Parvalbumin, a calcium-binding muscle protein, here from Euteleostomi, poses a problem of charge and shape. The site's loops and helices are rich in carboxylates, which need polar partners when an antibody displaces their water, and hydrophobic side chains are scarce.

Target sequence: AMTDVLSAEDIKKAVGAFSAAESFNYKKFFEMVGLKKKSPEDVKKVFHILDKDRSGFIEEEELKFVLKGFTPDGRDLSDKETKALLAAGDKDGDGKIGADEFATMVAES

Starting antibody Fv: VH: QVQLVQSGAEVKKPGASVKVSCKAFGYTFTKYYIHWVRQAPGQGLEWVGWIIIRLDYTKYAQKFQGRVTMTRDTSISTAYMELSRLRSDDTAVYYCARSPKLSRGLDIWGQGTMVTVSS VL: DIQMTQSPSSVSASVGDRVTIACRASESIRKYLNWYQQRPGKAPQLLIYAASNLQSGVPSRFSGSGSGTDFTLTINSLQPEDFATYYCQQNLRGPHTFGGGTKLEIK

A model of the two together, with the target as the first chain:
């Protein structure tokens, strides 16, 4: 579960901070949720929790629901927010984010 | 019933453009991805590109980059592929096909659109 | 680009036979490999995704195996409707390249 890796208090605070439409900023979110301070192993655990179908990639649908991946009451990202998040992580333009790309997003935030 | 229905056959001269349509039925169009795949007469399958319908986010095979444009109109559940500066070796059946994710297979295919390029 | 090589290019077999078709990737594609069947004059149909997962509605006589670079489609107890051309496709990264096809003909 996500709370095995991240503080429930940090999750609530981070998700709440981006509750307004079109407000999502992934760099600030990763900092607020405590992910920037985690080991590469813990970052990979978070990746696998978000990769619900265990395809090895986070794709558009998982990105749309990324806040729900941290807590059930998280809002959907808008299409604009989802496209921006995908573009930030999808270095090769293949429409999906692998574990290494995710770890890079976290490290560079 | 889930299906993809494509526009009819086209005959074009070299240098022209063609725009093939692909209308989706029986499913939520924006939840899926559309790929375009072509097959020259008597030949195998060649991937042209994909579009993430909800995001209007595309990727094309390098050999088509600069000549192909993939678009969609979500209000009528229709995807399009436009290929410009046609050559005789573009003669092929053009298929649209959907996938639920880029990491999954092409589970529904259109019937194909024959595009013939001849002088 | 990732090249996909299918073998054999054609095979003749009888109803009831077991047939194996090979697909090799030029580099590791892990399990990102799909198999399609194309009957003459028809669009392709998905048989297997992610190397070994049978698509809904596909008969259990079809199976897929492999990972990395070497993959196999097996058809047990061929039926008359199985005489078609079979294609593998990698979808690890674009372009999502297909193999050259294997034509399965009645003996």
């Amino acid at each position: 579960a996500m709370t095995d890796v991240l503080s429930a208090e940090d999750i609530k605070k981070a998700v709440g901070a981006f509750s307004a439409a079109e407000s999502f900023n992934y760099k600030k979110f990763f900092e607020m949720v405590g992910l920037k301070k985690k080991s590469p192993e813990d970052v990979k655990k978070v990746f696998h929790i978000l990769d619900k179908d265990r395809s090895g990639f986070i794709e558009e649908e998982e990105l749309k629901f990324v806040l729900k991946g941290f807590t059930p009451d998280g809002r959907d990202l808008s299409d604009k927010e989802t496209k921006a998040l995908l573009a930030a992580g999808d270095k090769d333009g293949d429409g999906k984010i692998g574990a290494d790309e995710f770890a890079t997003m976290v490290a560079e935030s | 019933q889930v299906q993809l229905v494509q526009s009819g056959a086209e005959v074009k001269k070299p240098g022209a453009s063609v725009k093939v349509s692909c209308k989706a039925f029986g499913y939520t169009f924006t939840k899926y991805y559309i790929h375009w795949v072509r097959q020259a007469p008597g030949q195998g399958l060649e991937w042209v590109g994909w579009i993430i319908i909800r995001l209007d986010y595309t990727k094309y095979a390098q050999k088509f980059q600069g000549r192909v444009t993939m678009t969609r109109d979500t209000s009528i559940s229709t995807a399009y592929m436009e290929l410009s500066r046609l050559r005789s070796d573009d003669t092929a059946v053009y298929y649209c096909a959907r996938s639920p994710k880029l990491s999954r297979g092409l589970d529904i295919w259109g019937q194909g659109t024959m595009v013939t390029v001849s002088s | 680009d990732i090249q996909m090589t299918q073998s054999p290019s054609s095979v003749s077999a009888s109803v009831g036979d077991r047939v194996t078709i090979a697909c090799r990737a030029s580099e590791s594609i892990r399990k990102y490999l799909n198999w399609y069947q194309q009957r003459p004059g028809k669009a392709p149909q998905l048989l297997i995704y992610a190397a070994s997962n049978l698509q809904s509605g596909v008969p259990s006589r079809f199976s897929g195996s492999g990972s990395g670079t070497d993959f196999t489609l097996t058809i047990n107890s061929l039926q008359p409707e199985d005489f078609a051309t079979y294609y593998c496709q990698q979808n690890l990264r674009g372009p999502h390249t297909f193999g050259g096809g294997t034509k399965l003909e009645i003996k």

Residues are numbered sequentially along each chain, and antibody residues are marked heavy or light. All structures, and all verdicts on binding, come from computation rather than measurement. Each replacement is made in, and compared with, the best design so far.

## Round 1

Problem: What does light Y32T do in CDR-L1?

Solution: It is predicted to improve binding and is kept. Threonine gives up tyrosine's hydrogen bond to the target S55 backbone and its contact with target F57. The gain may arise elsewhere: light R30 now meets that ring, and heavy D56 forms a backbone hydrogen bond with target K83.

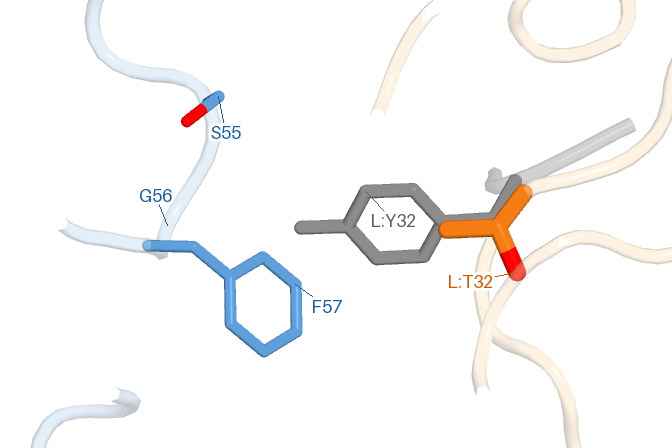
Light Y32T, with the old side chain gray, the new one orange, and target S55, G56 and F57 blue. Each close-up shows one of several predicted models, with close polar atoms joined by dashes; only those that persist from model to model count as bonds in the text.

## Round 2

Problem: How does heavy Y33F fare in CDR-H1?

Solution: Predicted binding is greatly reduced. Tyrosine only grazes target E59 and E60, yet phenylalanine yields no reliable model of the complex. The hydroxyl may suit these acidic neighbours.

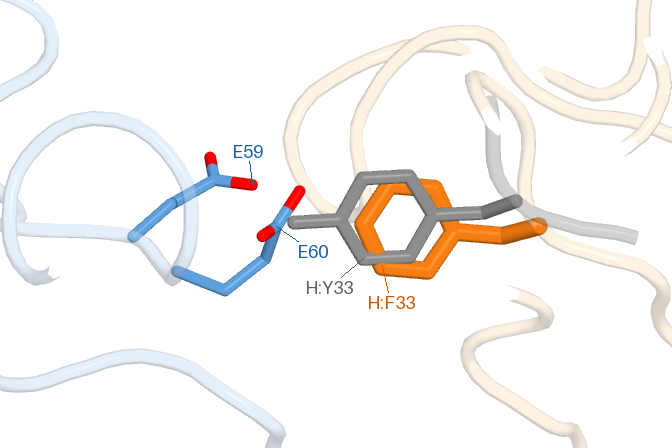
Heavy Y33F beside target E59 and E60.

## Round 3

Problem: What follows from heavy L102G in CDR-H3?

Solution: A large predicted loss follows, with no dependable placement of the antibody. Leucine rests against target G95 and makes a backbone hydrogen bond to target E59. Glycine removes the side chain and may loosen the loop.

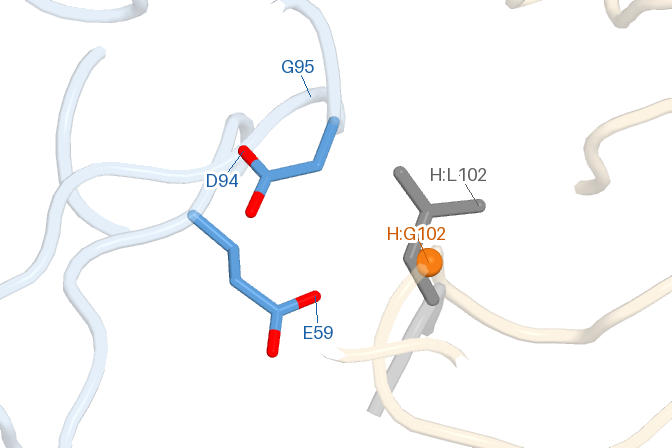
Heavy L102G with target E59, D94 and G95.

## Round 4

Problem: How does heavy R54Y affect CDR-H2?

Solution: The variant is predicted to bind far more weakly, and its position is uncertain. Arginine, though close to positive target K64, forms a salt bridge with target E60 and touches D79. Neutral tyrosine probably cannot replace that charge pairing.

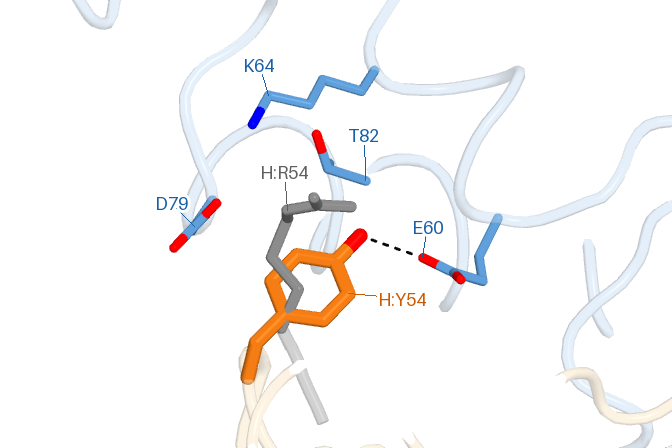
Heavy R54Y among target E60, K64 and D79.

## Round 5

Problem: What comes of heavy Y57R in CDR-H2?

Solution: It is predicted to impair binding. Arginine trades a hydrogen bond to target D90 for a salt bridge and still touches target L86, but no longer A87. Heavy L55 and D56 lose their backbone hydrogen bonds to target K83, which may outweigh the new attraction.

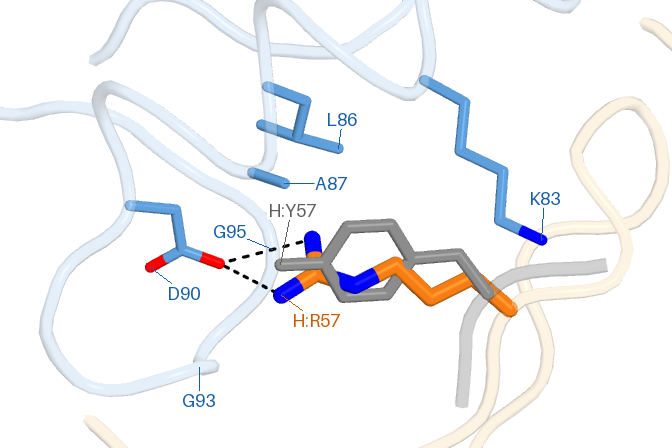
Heavy Y57R near target K83, L86, A87 and D90.

## Round 6

Problem: What happens when heavy L102F puts a ring in CDR-H3?

Solution: Predicted binding falls sharply, and no convincing complex emerges. The rigid ring may not fit where leucine lies against target G95.

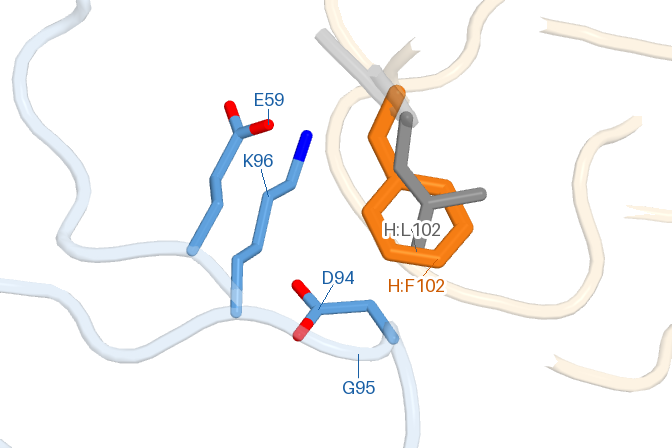
Heavy L102F with target E59, G95 and K96.

## Round 7

Problem: What does light G94H bring to CDR-L3?

Solution: It brings a predicted loss. Histidine keeps the backbone hydrogen bond to target D94 and adds one through its side chain, but heavy K59 loses its bond to the target D92 backbone. The added bulk may disturb that neighbouring contact.

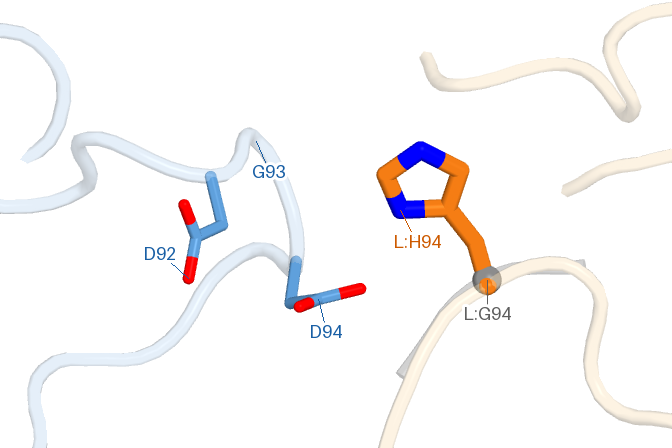
Light G94H beside target D92, G93 and D94.

## Round 8

Problem: How does heavy L102V fare in CDR-H3?

Solution: It is predicted to bind much more weakly, with no trustworthy bound structure. Valine is hydrophobic but shorter and branched nearer the backbone, so it may miss leucine's contact with target G95.

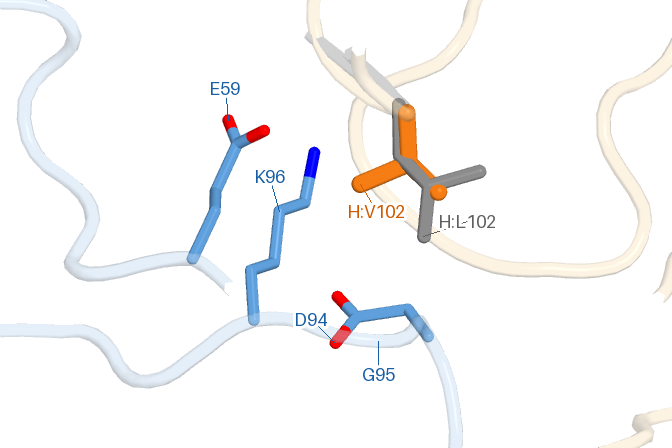
Heavy L102V near target E59, D94 and G95.

## Round 9

Problem: What about heavy L102Y at the same position?

Solution: The predicted loss is large, and the binding geometry is unresolved. Smaller and aromatic residues alike fall short, suggesting that the space by target G95 favors leucine's particular shape.

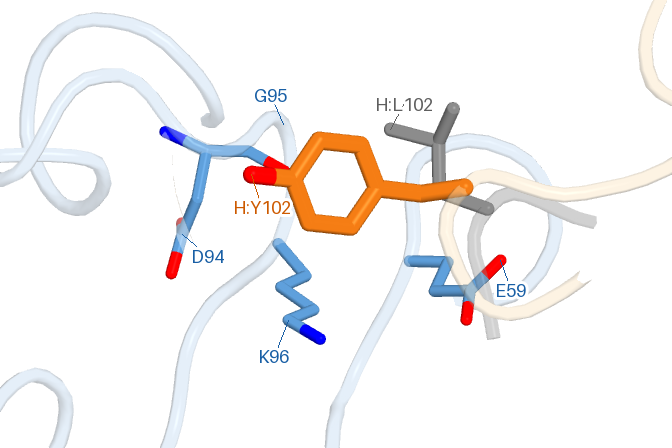
Heavy L102Y with target E59, G95 and K96.

## Round 10

Problem: What does light R93K change in CDR-L3?

Solution: Predicted binding is essentially unchanged, so arginine stays. Both positive residues merely brush target D94, leaving little at stake.

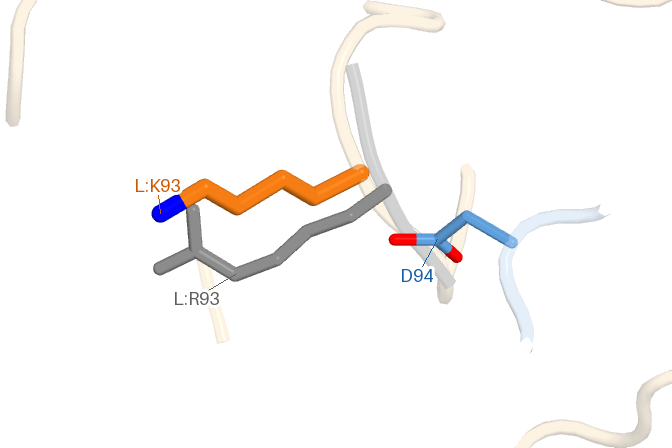
Light R93K beside target D94.

## Round 11

Problem: What follows from heavy S103T in CDR-H3?

Solution: The design is predicted to bind more tightly and is carried forward. Threonine retains serine's backbone and side-chain hydrogen bonds to target E59 and, with its extra methyl, nestles against target S55, F57 and K96. Heavy Y33 gains a hydrogen bond to target E59, while light N91 loses its backbone bond to target K96. The closer fit plausibly explains the gain.

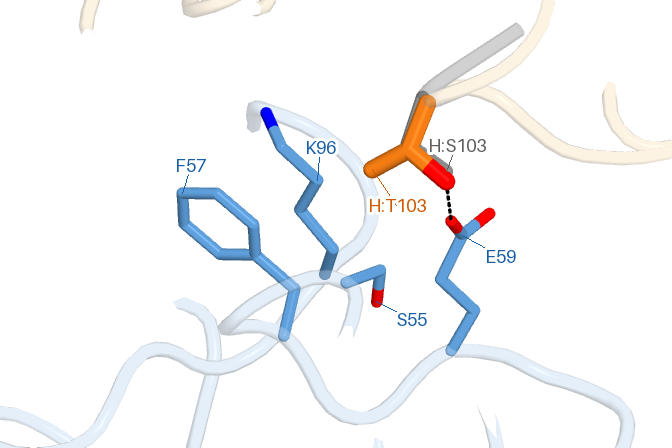
Heavy S103T among target S55, F57, E59 and K96.

## Round 12

Problem: How does heavy R54W fare in CDR-H2?

Solution: It is predicted to impair binding severely, and the antibody cannot be placed with confidence. Like tyrosine, tryptophan cannot form arginine's salt bridge to target E60, again suggesting a need for a flexible, positive side chain.

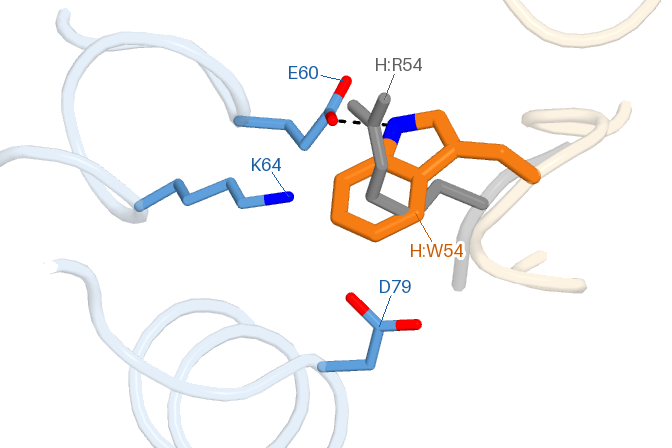
Heavy R54W near target E60, K64 and D79.

## Round 13

Problem: What does heavy D56Q do in CDR-H2?

Solution: Predicted binding holds about level, and aspartate remains. The backbone hydrogen bond to target K83 gives way to a glancing contact, so that bond alone seems dispensable.

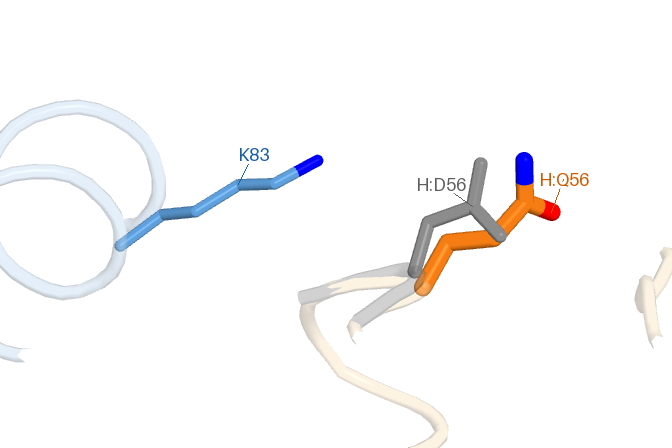
Heavy D56Q beside target K83.

## Round 14

Problem: What comes of heavy T103A in CDR-H3?

Solution: Predicted binding is reduced. Alanine keeps the backbone hydrogen bond to target E59 but loses the hydroxyl's bond and the contacts with target S55, F57 and K96. Light N91 regains its backbone bond to target K96, apparently too little to compensate.

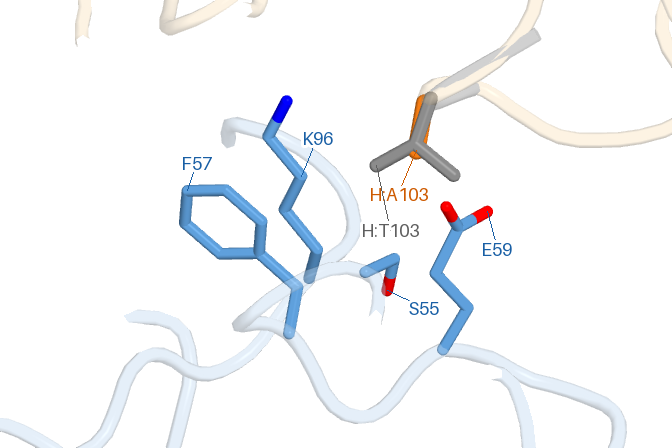
Heavy T103A among target S55, F57, E59 and K96.

## Round 15

Problem: How does heavy K101R affect CDR-H3?

Solution: No clear change in binding is predicted, so lysine stays. Arginine preserves the salt bridges to target D53 and E62 and adds one to E59, while heavy R54 settles against target E60. A positive charge of either kind may be enough here.

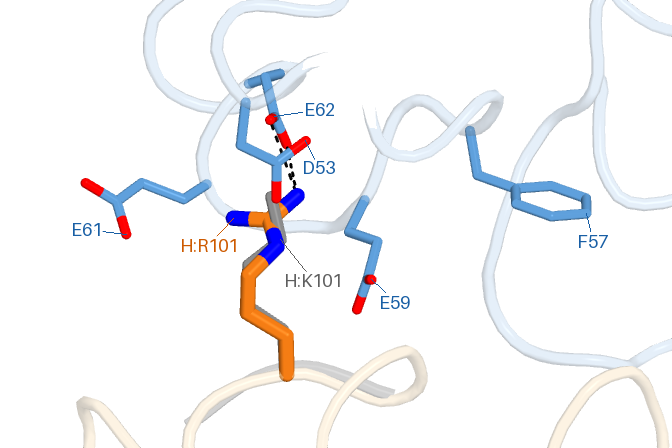
Heavy K101R with target D53, E59 and E62.

## Round 16

Problem: What does light T32F bring to CDR-L1?

Solution: It brings a predicted gain and is kept. Threonine has no lasting contact, whereas phenylalanine lies against target F57, taking over from light R30. Pairing the rings probably buries hydrophobic surface. Tyrosine also reaches that ring yet ranks below threonine in round 1, so its hydroxyl may carry a cost, although heavy 103 has changed in between.

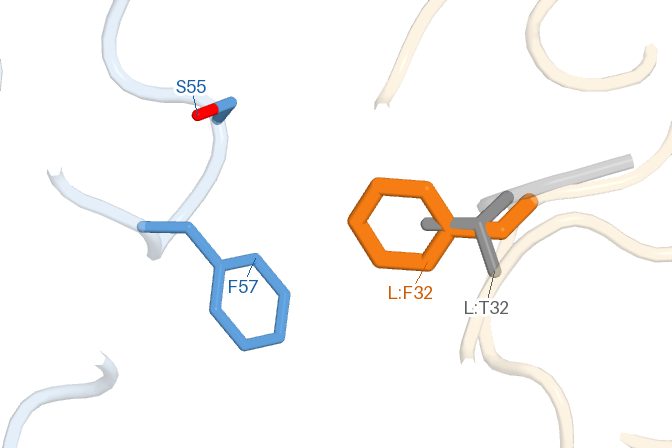
Light T32F beside target S55 and F57.

## Round 17

Problem: What follows from light R30G in CDR-L1?

Solution: Predicted binding is about the same, and arginine is retained. It now only skims target S55, G56 and F57, so glycine's lack of contact seems to cost little.

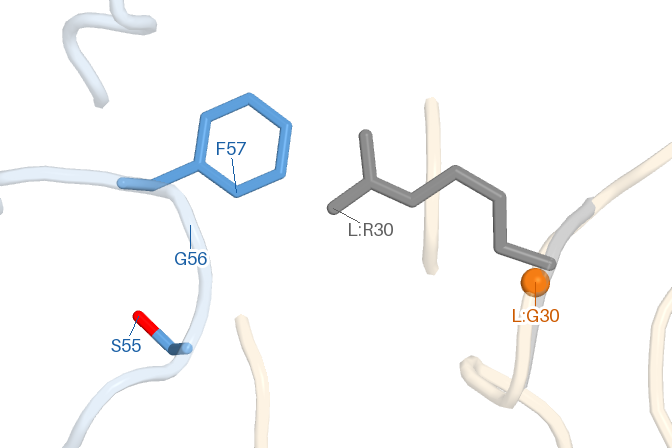
Light R30G near target S55, G56 and F57.

## Round 18

Problem: How does heavy Y57W fare in CDR-H2?

Solution: It is predicted to bind more weakly. Tryptophan leans on target K83 and A87 instead of L86 and lacks tyrosine's hydrogen bond to target D90. Hydrogen bonds from heavy D56 to target K83 and from heavy K59 to target D92 also vanish. Like arginine here, it seems to unsettle the loop.

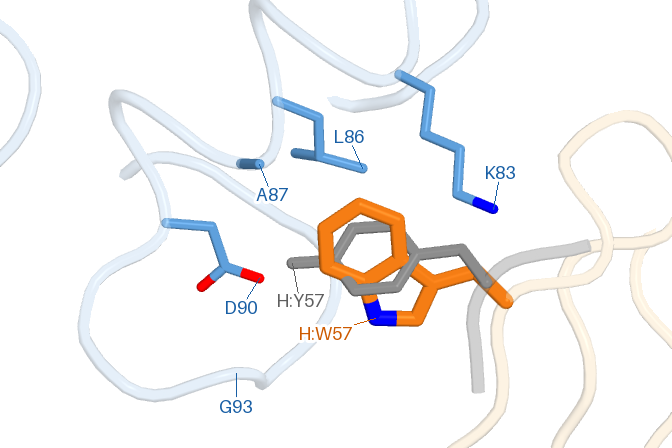
Heavy Y57W among target K83, L86, A87 and D90.

## What the target favors

The best design overall comes from round 16 and differs from the start by heavy S103T and light Y32F. It is predicted to bind far more tightly than the start, with moderate confidence in the modelled interface.

Final design: VH: QVQLVQSGAEVKKPGASVKVSCKAFGYTFTKYYIHWVRQAPGQGLEWVGWIIIRLDYTKYAQKFQGRVTMTRDTSISTAYMELSRLRSDDTAVYYCARSPKLTRGLDIWGQGTMVTVSS VL: DIQMTQSPSSVSASVGDRVTIACRASESIRKFLNWYQQRPGKAPQLLIYAASNLQSGVPSRFSGSGSGTDFTLTINSLQPEDFATYYCQQNLRGPHTFGGGTKLEIK

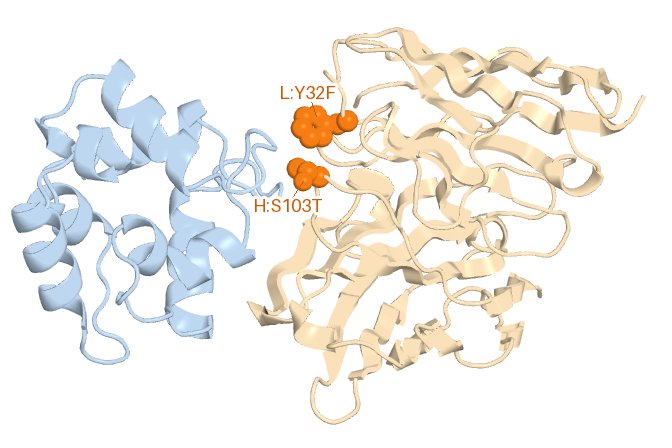
The final complex, with the target pale blue, the antibody pale orange and the changed side chains as orange spheres.

The predictions favor positive side chains facing the target's acids: arginine at heavy 54 for E60, and lysine or arginine at heavy 101 for D53 and E62. They favor hydroxyls from heavy Y33 and T103 at target E59, and from heavy Y57 at target D90. Hydrophobic contact is best supplied by light F32 at target F57 and heavy L102 at target G95. Heavy W50, I52, L55 and K59 and light L92 also line the interface but are untested, while heavy 56 and light 30 and 93 tolerate the replacements tried.

The predictions argue against aromatics at heavy 54, removing the hydroxyl at heavy 33 or 103, reshaping heavy L102, and replacements at heavy 57 or light 94 that gain a contact at the expense of neighbouring hydrogen bonds.